A binder for this DNA-binding protein from Rhodobacterales faces a mixed, largely helical surface. It must cover exposed aromatic and aliphatic side chains while accommodating the charged and polar groups among them, which are costly to strip of water.

Target sequence: MTAAATNLYLSVDQVALRYNVSKDSIWRWKRKGDFPAPVKLGGTTTRWRLADIEQWEVELACGFVASLSFEPDALMGR

Starting nanobody: QVQLVETGGGSVQAGDSLTLSCAASERIAGLIVMGWYRQVPGKEREPVAALLWTGRPVNYADSVEGRFTISRDNAKNTMYLRMSSLKPEDTAVYYCAALVPDPDGRFYIYWGQGTQVTVSS

Co-folded model of the target and the binder:
Amino acid sequence: MTAAATNLYLSVDQVALRYNVSKDSIWRWKRKGDFPAPVKLGGTTTRWRLADIEQWEVELACGFVASLSFEPDALMGR
Amino acid sequence: QVQLVETGGGSVQAGDSLTLSCAASERIAGLIVMGWYRQVPGKEREPVAALLWTGRPVNYADSVEGRFTISRDNAKNTMYLRMSSLKPEDTAVYYCAALVPDPDGRFYIYWGQGTQVTVSS
């Protein structure tokens, strides 16, 4: 059993778990251009750099804070 | 569903400190960012401060830099805004908000109902 460690690269499973969505959602986000591009390790293994994920989160947070266009009713139906 | 509840608002005098709390009804799965906004009647809601789900502060409005501190208690699903050196200009309804992705690639924002802060000179 692997002890908890800092992963510099995340699998699609780990990314999906981080955001509480399916793996299909992560692939859809990537395809739409709304998510960081992954890398190929060893030419075949798809992973996301943790640093790219964290930077994407920071950029979202800056847009969230800076934007006065978020509608209060965005929470309707949730 | 997740509900956000702000507490800690009230009436204080200029120069005083006040701490706001934003408690989530349950752990927010997939949370990316939480933050505080404020609204003066007749004006648009404006951002005050935000942090990442990890608790790392991301940004503060220029008007509150150095006076306000945003933080999060990992164990209690609670975010805080510690407000010091309060000014009459800080009088507003303060709202907490949380940004969460949905499966379709959209983002949803949960808003609290707000807590009033009134600062008298």
């Amino acid at each position: 059993m692997t002890a908890a460690a800092t992963n510099l690269y995340l699998s699609v499973d780990q990314v999906a778990l981080r955001y509480n969505v399916s793996k299909d959602s992560i692939w859809r986000w990537k395809r739409k251009g709304d998510f960081p591009a992954p890398v190929k390790l060893g030419g075949t293994t798809t992973r996301w750099r943790l640093a790219d994920i964290e930077q994407w989160e920071v950029e979202l947070a800056c847009g969230f804070v800076a934007s006065l266009s978020f509608e209060p009713d965005a929470l309707m139906g949730r | 569903q997740v509900q956000l509840v702000e507490t800690g608002g009230g009436s204080v005098q200029a120069g005083d400190s006040l701490t706001l709390s934003c408690a989530a009804s349950e752990r927010i799965a997939g949370l990316i960012v939480m933050g505080w906004y404020r609204q003066v009647p007749g004006k648009e809601r404006e951002p005050v401060a935000a942090l990442l789900w990890t608790g790392r502060p991301v940004n503060y409005a220029d008007s509150v830099e150095g006076r306000f501190t945003i933080s999060r208690d990992n164990a209690k699903n609670t975010m805080y805004l510690r407000m010091s050196s309060l000014k009459p200009e800080d009088t507003a309804v303060y709202y907490c908000a949380a940004l969460v992705p949905d499966p379709d690639g959209r983002f949803y924002i949960y808003w609290g109902q707000g807590t009033q802060v009134t600062v008298s000179s």

All structures and binding effects described here come from computation rather than measurement. Residues are numbered sequentially along each chain, not by an antibody scheme. Changes are always in the binder, and target residues are identified as such.

## Gly30Phe + Tyr108Lys

Gly30 in CDR1 grazes target Arg18, Tyr19 and Asn20, while Tyr108 in CDR3 grazes target Leu75 and Arg78. From what the model says, changing both likely diminishes binding. No reliable pose emerges to show why, and the starting design stays.

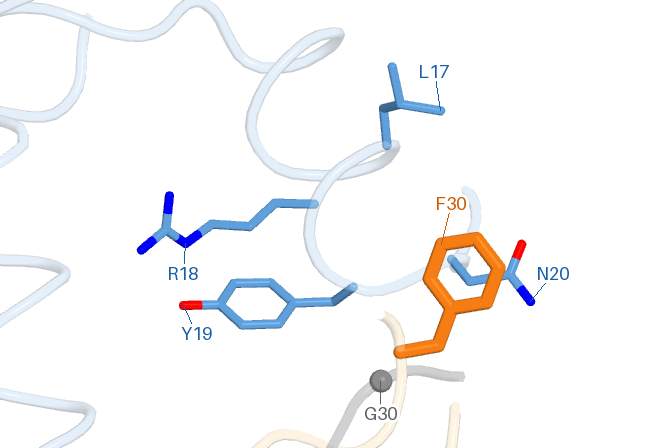
Gly30Phe beside target Arg18, Tyr19 and Asn20, with the old residue gray, the new one orange and the target's residues blue. Only one of the repeated predictions is pictured each time, with dashes for its possible hydrogen bonds; a bond that most other predictions lack is treated as absent in the text.

## Leu52Asn + Tyr110Trp

Leu52 in CDR2 rests against target Glu57 and Val58; Tyr110 in CDR3 has no lasting contact. Predicted binding after these changes is greatly reduced, and the pair is dropped. The pose is uncertain, but a polar amide may be a poor substitute for leucine against this helix.

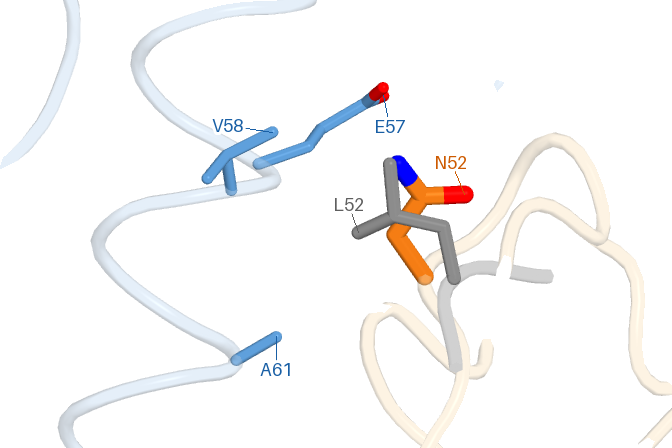
Leu52Asn with target Glu57, Val58 and Ala61.

## Ala50Asp + Pro101Ile

Ala50 in CDR2 contacts target Val65, and Pro101 in CDR3 lies against target Tyr19 and Trp29. This pair tends to improve modelled binding and becomes the running best.

Ile101 meets target Trp29 and Trp56, while Asp50 makes only glancing contact. The loops also shift: binder Gly30 gains a backbone-to-backbone hydrogen bond with target Tyr19, and CDR3 gains a backbone bond to target Trp29 while losing two others. Isoleucine plausibly suits the two indole rings, though its effect is not isolated.

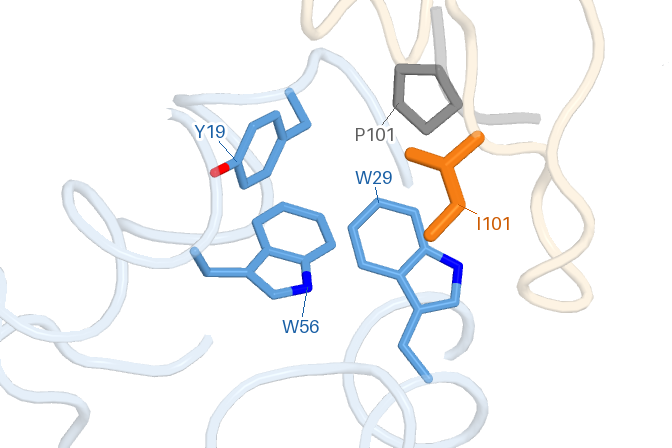
Pro101Ile with target Tyr19, Trp29 and Trp56.

## Leu99Phe + Arg106Tyr

In CDR3, Leu99 contacts target Phe64 and Arg106 brushes target Lys32. With both changes present, predicted binding appears essentially unaffected, and neither is kept. Phe99 also reaches target Leu60, and Tyr106 lies along target Lys32, so added contact need not bring a benefit.

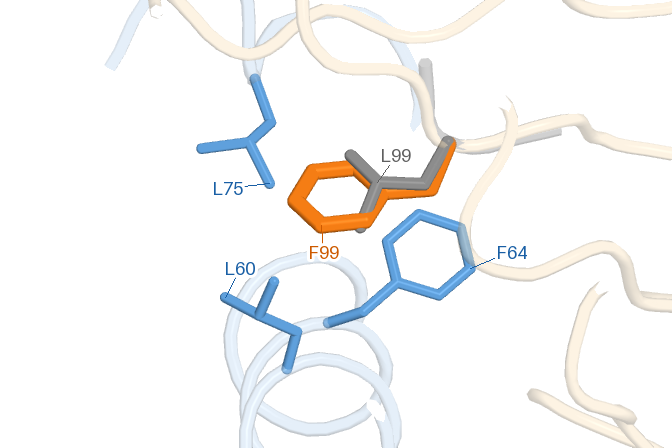
Leu99Phe with target Leu60, Phe64 and Leu75.

## Gly30Phe + Tyr108Phe

Gly30 now bonds to the backbone of target Tyr19, and Tyr108 skims target Leu75 and Met76. According to the prediction, this variant is far worse at holding the target, and it is discarded.

Phe30 reaches target Val21 but loses the backbone bond, and Phe108 has no stable partner. Glycine, lacking a side chain, may permit a close approach that phenylalanine obstructs.

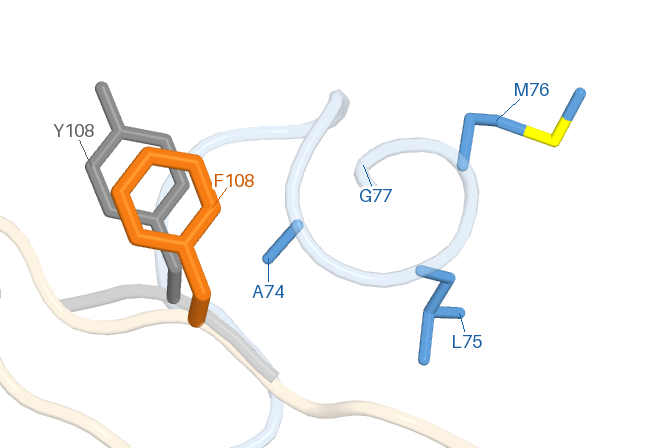
Tyr108Phe with target Leu75 and Met76.

## Ala29Gly + Asn59Gly

Ala29 in CDR1 lightly touches target Tyr19 and Asn20, as Asn59 in CDR2 does target Ala61, Cys62 and Val65. Computed affinity is diminished versus the running best, which stands. Gly29 remains peripheral and Gly59 loses contact; two extra glycines may also make the loops costlier to order.

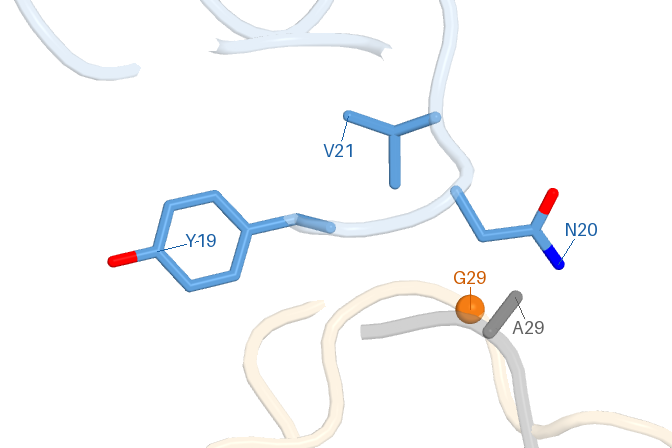
Ala29Gly with target Tyr19, Asn20 and Val21.

## Gly30Leu + Ile32Tyr

Gly30 bonds to target Tyr19, and nearby Ile32 nestles among target Tyr19, Trp56, Glu57 and Leu60. The model indicates that this pair likely weakens binding severely, so it is rejected. No dependable pose results, although crowding at two close-fitting positions is a reasonable guess.

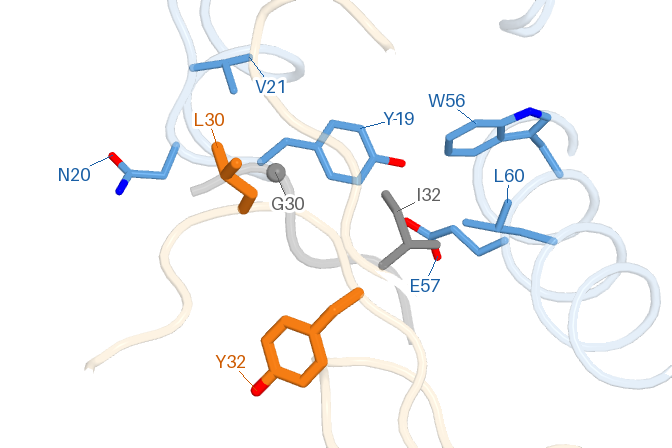
Ile32Tyr + Gly30Leu with target Tyr19, Trp56, Glu57 and Leu60.

## Pro103Ser + Ile109Lys

In CDR3, the Pro103 backbone bonds to target Arg28 and Trp29, and Ile109 contacts target Phe64. Predicted binding is, tentatively, unchanged, and the running best stays.

Ser103 keeps only the bond to target Arg28. Lys109 still contacts target Phe64 and bonds to its backbone, suggesting that lysine's methylene chain can stand in for isoleucine.

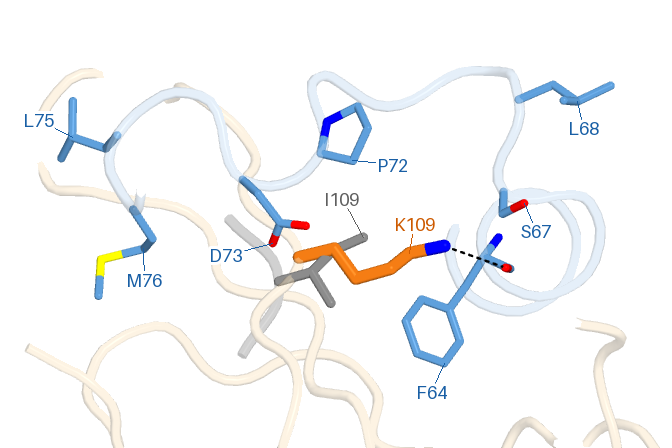
Ile109Lys with target Phe64, Ser67, Leu68 and Leu75.

## Ile32Val + Leu99Ile

Ile32 sits among target Tyr19, Trp56, Glu57 and Leu60, and Leu99 against target Phe64. These conservative changes tend to worsen modelled binding and are not kept. Both new residues retain the same partners, so the contacts offer no explanation; a missing methyl or shifted branch may loosen the fit.

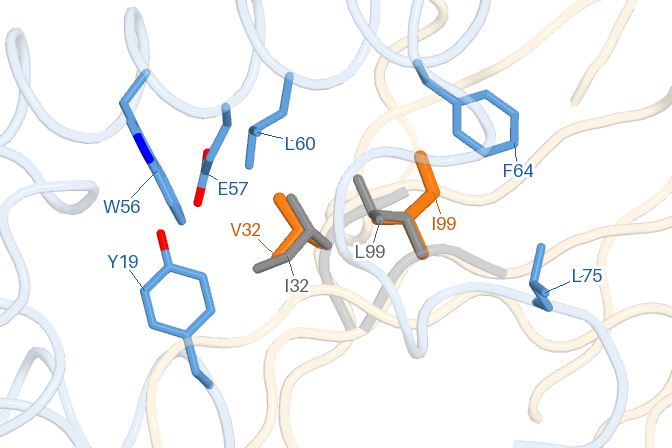
Ile32Val + Leu99Ile with target Tyr19, Trp56, Leu60 and Phe64.

## Gly30Leu + Pro103Ile

Both original residues bond through their backbones, Gly30 to target Tyr19 and Pro103 to target Arg28 and Trp29. With these changes, computed binding appears diminished, and the running best remains.

Ile103 adds a backbone bond to target Ser25. Leu30 contacts target Tyr19 and Trp29 but forfeits its hydrogen bond, again suggesting that bulk cannot replace glycine's close approach.

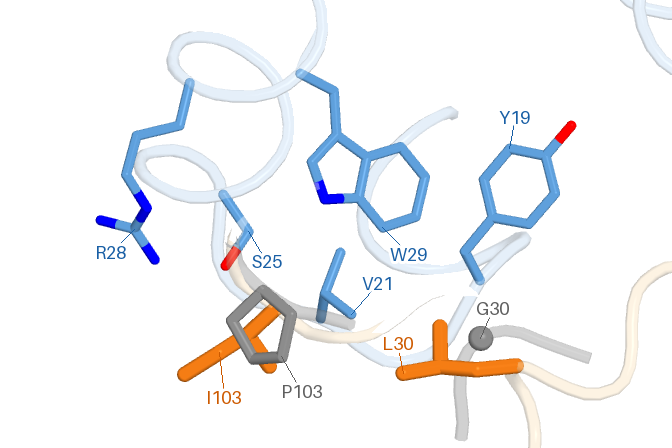
Pro103Ile + Gly30Leu with target Tyr19, Ser25, Arg28 and Trp29.

## Ala29Ser + Phe107Arg

Ala29 grazes target Tyr19 and Asn20, while Phe107 in CDR3 lies against target Trp56 and Leu60. The prediction makes this variant better at holding the target, and it becomes the running best.

Ser29 hydrogen-bonds to both the backbone and side chain of target Asn20. Arg107 only brushes target Asp34 and Leu60. The new bonds may outweigh the lost aromatic packing, though attraction between arginine and aspartate could also contribute.

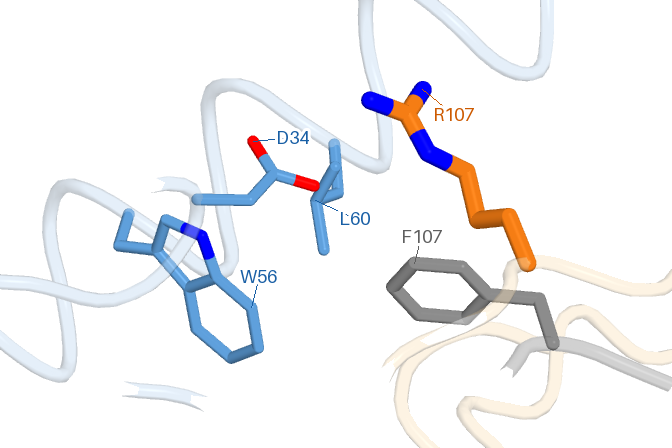
Phe107Arg with target Asp34, Trp56 and Leu60.

## Asp50Ala + Asp102Leu

Asp50 skims target Ala61, Phe64 and Val65, and the Asp102 backbone in CDR3 bonds to target Trp29. Predicted affinity improves over the running best, and both changes carry forward.

Ala50 just reaches target Val65, Leu102 keeps the backbone bond, and binder Pro103 regains a bond to target Trp29 lost in the previous step. Removing carboxylates near nonpolar surface may lower the cost of shedding water. The reversion also suggests that Pro101Ile drove the earlier gain.

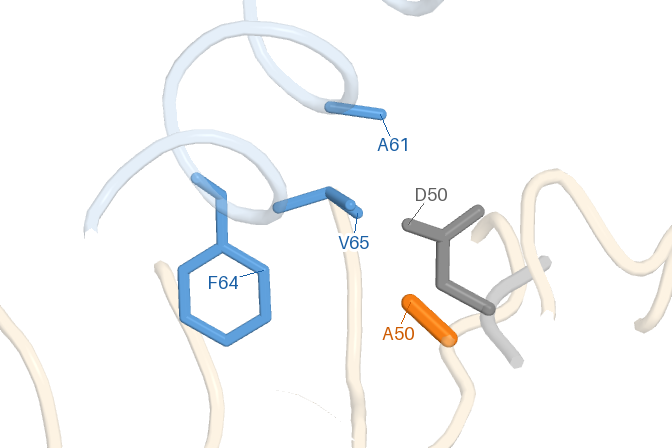
Asp50Ala with target Ala61, Phe64 and Val65.

## Gly35Tyr + Arg56Trp

Gly35 in CDR1 has slight contact with target Phe64, as Arg56 in CDR2 has with target Val58. By the model's account, the pair likely diminishes binding, and it is set aside.

Tyr35 meets target Phe64 and Val65 and bonds to the backbone of target Ala61, while Trp56 of the binder finds no steady partner. Binder Ser29, Val33 and Trp53 each lose packing, so the tyrosine may displace the surrounding interface.

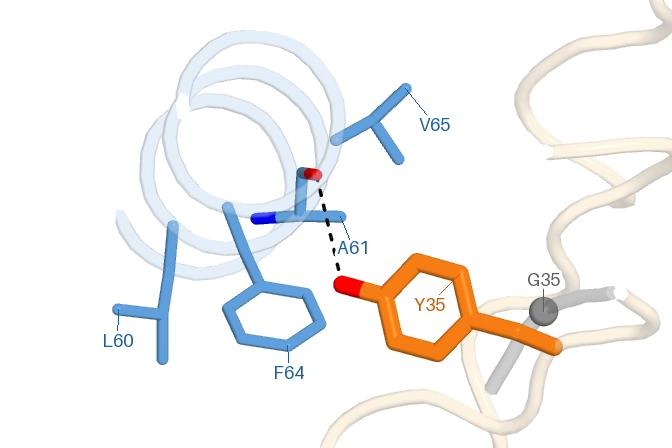
Gly35Tyr with target Ala61, Phe64 and Val65.

## Ser29His + Val33Phe

Ser29 bonds to target Asn20, and Val33 in CDR1 fits against target Ala61 and Phe64. Binding after these changes is predicted to fall sharply, and neither is kept. Both new residues preserve those contacts, but binder Asn59 loses its packing against target Val65. The larger ring at 33 may push the helix away.

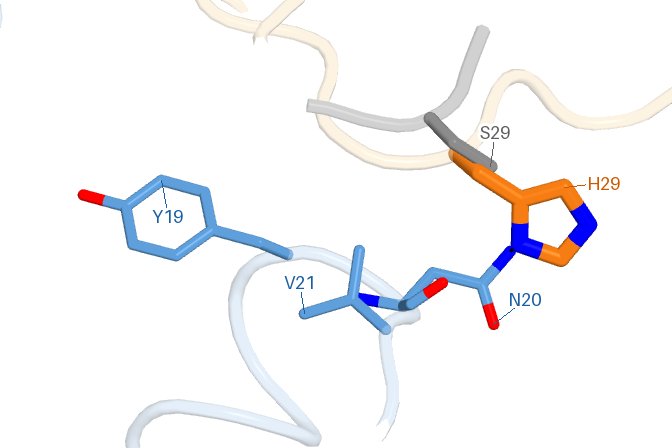
Ser29His with target Tyr19, Asn20 and Val21.

## Leu99Asp + Pro103Asp

Leu99 now contacts target Leu60 and Phe64, and Pro103 bonds to target Arg28 and Trp29. This pair tends to worsen modelled binding greatly and is discarded.

Asp99 retains only target Phe64, while Asp103 exchanges the bond to target Trp29 for one to target Ser25. Burying a charge at 99 against hydrophobic surface is the likelier penalty.

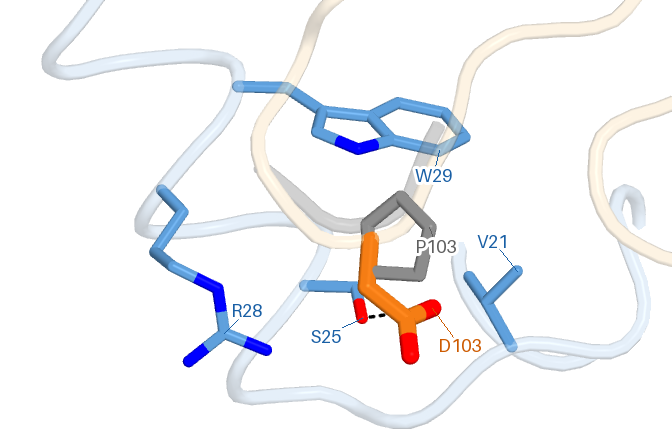
Pro103Asp with target Ser25, Arg28 and Trp29.

## Val58Thr + Pro103Asn

Binder Val58 in CDR2 grazes target Ala61, and Pro103 bonds to target Arg28 and Trp29. With both changed, predicted binding appears diminished, so the running best holds.

Thr58 loses contact, and Asn103 bonds to target Ser25 and Arg28 but not Trp29. Ser103 loses that same bond in a neutral variant, so the cause remains unclear.

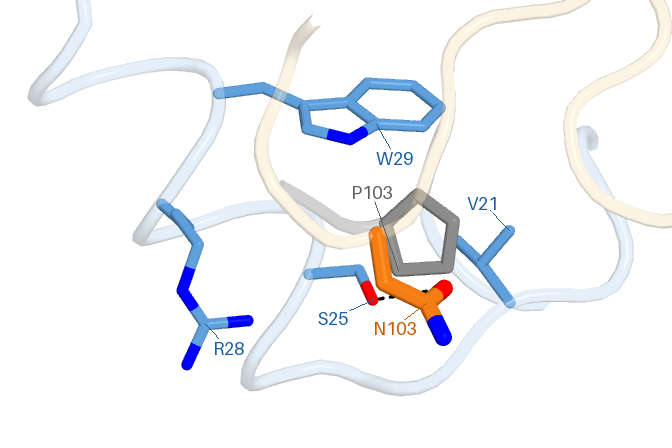
Pro103Asn with target Ser25, Arg28 and Trp29.

## Val33Tyr + Asp104Ser

Val33 contacts target Ala61 and Phe64, while Asp104 in CDR3 skims target Arg28, Trp29 and Lys32. Computed affinity falls far below that of the running best, which is retained.

Ser104 keeps the same light contacts. Tyr33 shifts from target Phe64 to Val65, which binder Asn59 again releases. Both aromatic replacements thus point to limited room at 33.

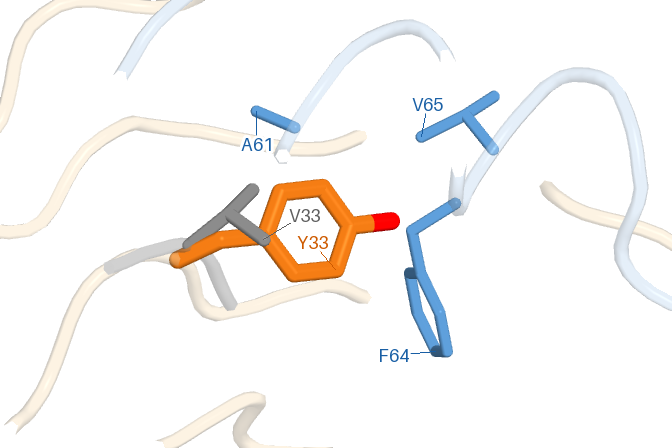
Val33Tyr with target Ala61, Phe64 and Val65.

## The resulting design

The overall best carries Ala29Ser + Pro101Ile + Asp102Leu + Phe107Arg and is predicted to bind far better than the start.

Its sequence: QVQLVETGGGSVQAGDSLTLSCAASERISGLIVMGWYRQVPGKEREPVAALLWTGRPVNYADSVEGRFTISRDNAKNTMYLRMSSLKPEDTAVYYCAALVILPDGRRYIYWGQGTQVTVSS

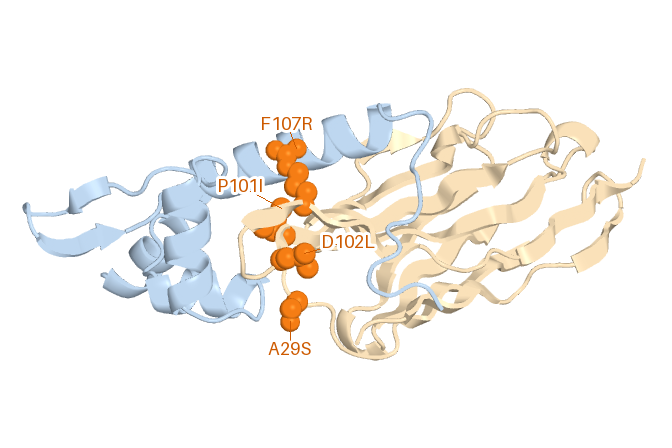
The whole final complex, with the target pale blue, the binder pale orange and side chains that differ from the start as orange spheres.

The predictions favor closely fitted aliphatic side chains at the center: Ile32 among target Tyr19, Trp56 and Leu60, Ile101 against target Trp29 and Trp56, and Leu52 against target Glu57 and Val58. Target Phe64 is covered by a compact Val33, framework Tyr37, and Leu99 and Ile109, where phenylalanine and lysine respectively seem tolerated.

Around this core, they favor hydrogen bonds: a small polar Ser29 for target Asn20, Gly30 for the backbone of target Tyr19, Trp53 for target Glu57, and the backbones of uncharged Leu102 and Pro103 for target Trp29 and Arg28. Position 107 need not be aromatic.

They disfavor bulk at binder positions 30, 33 and 35, resizing Ile32, a polar residue at 52, and carboxylates beside nonpolar surface, especially at 99. Because every variant pairs two changes, each of these single-position preferences remains an inference.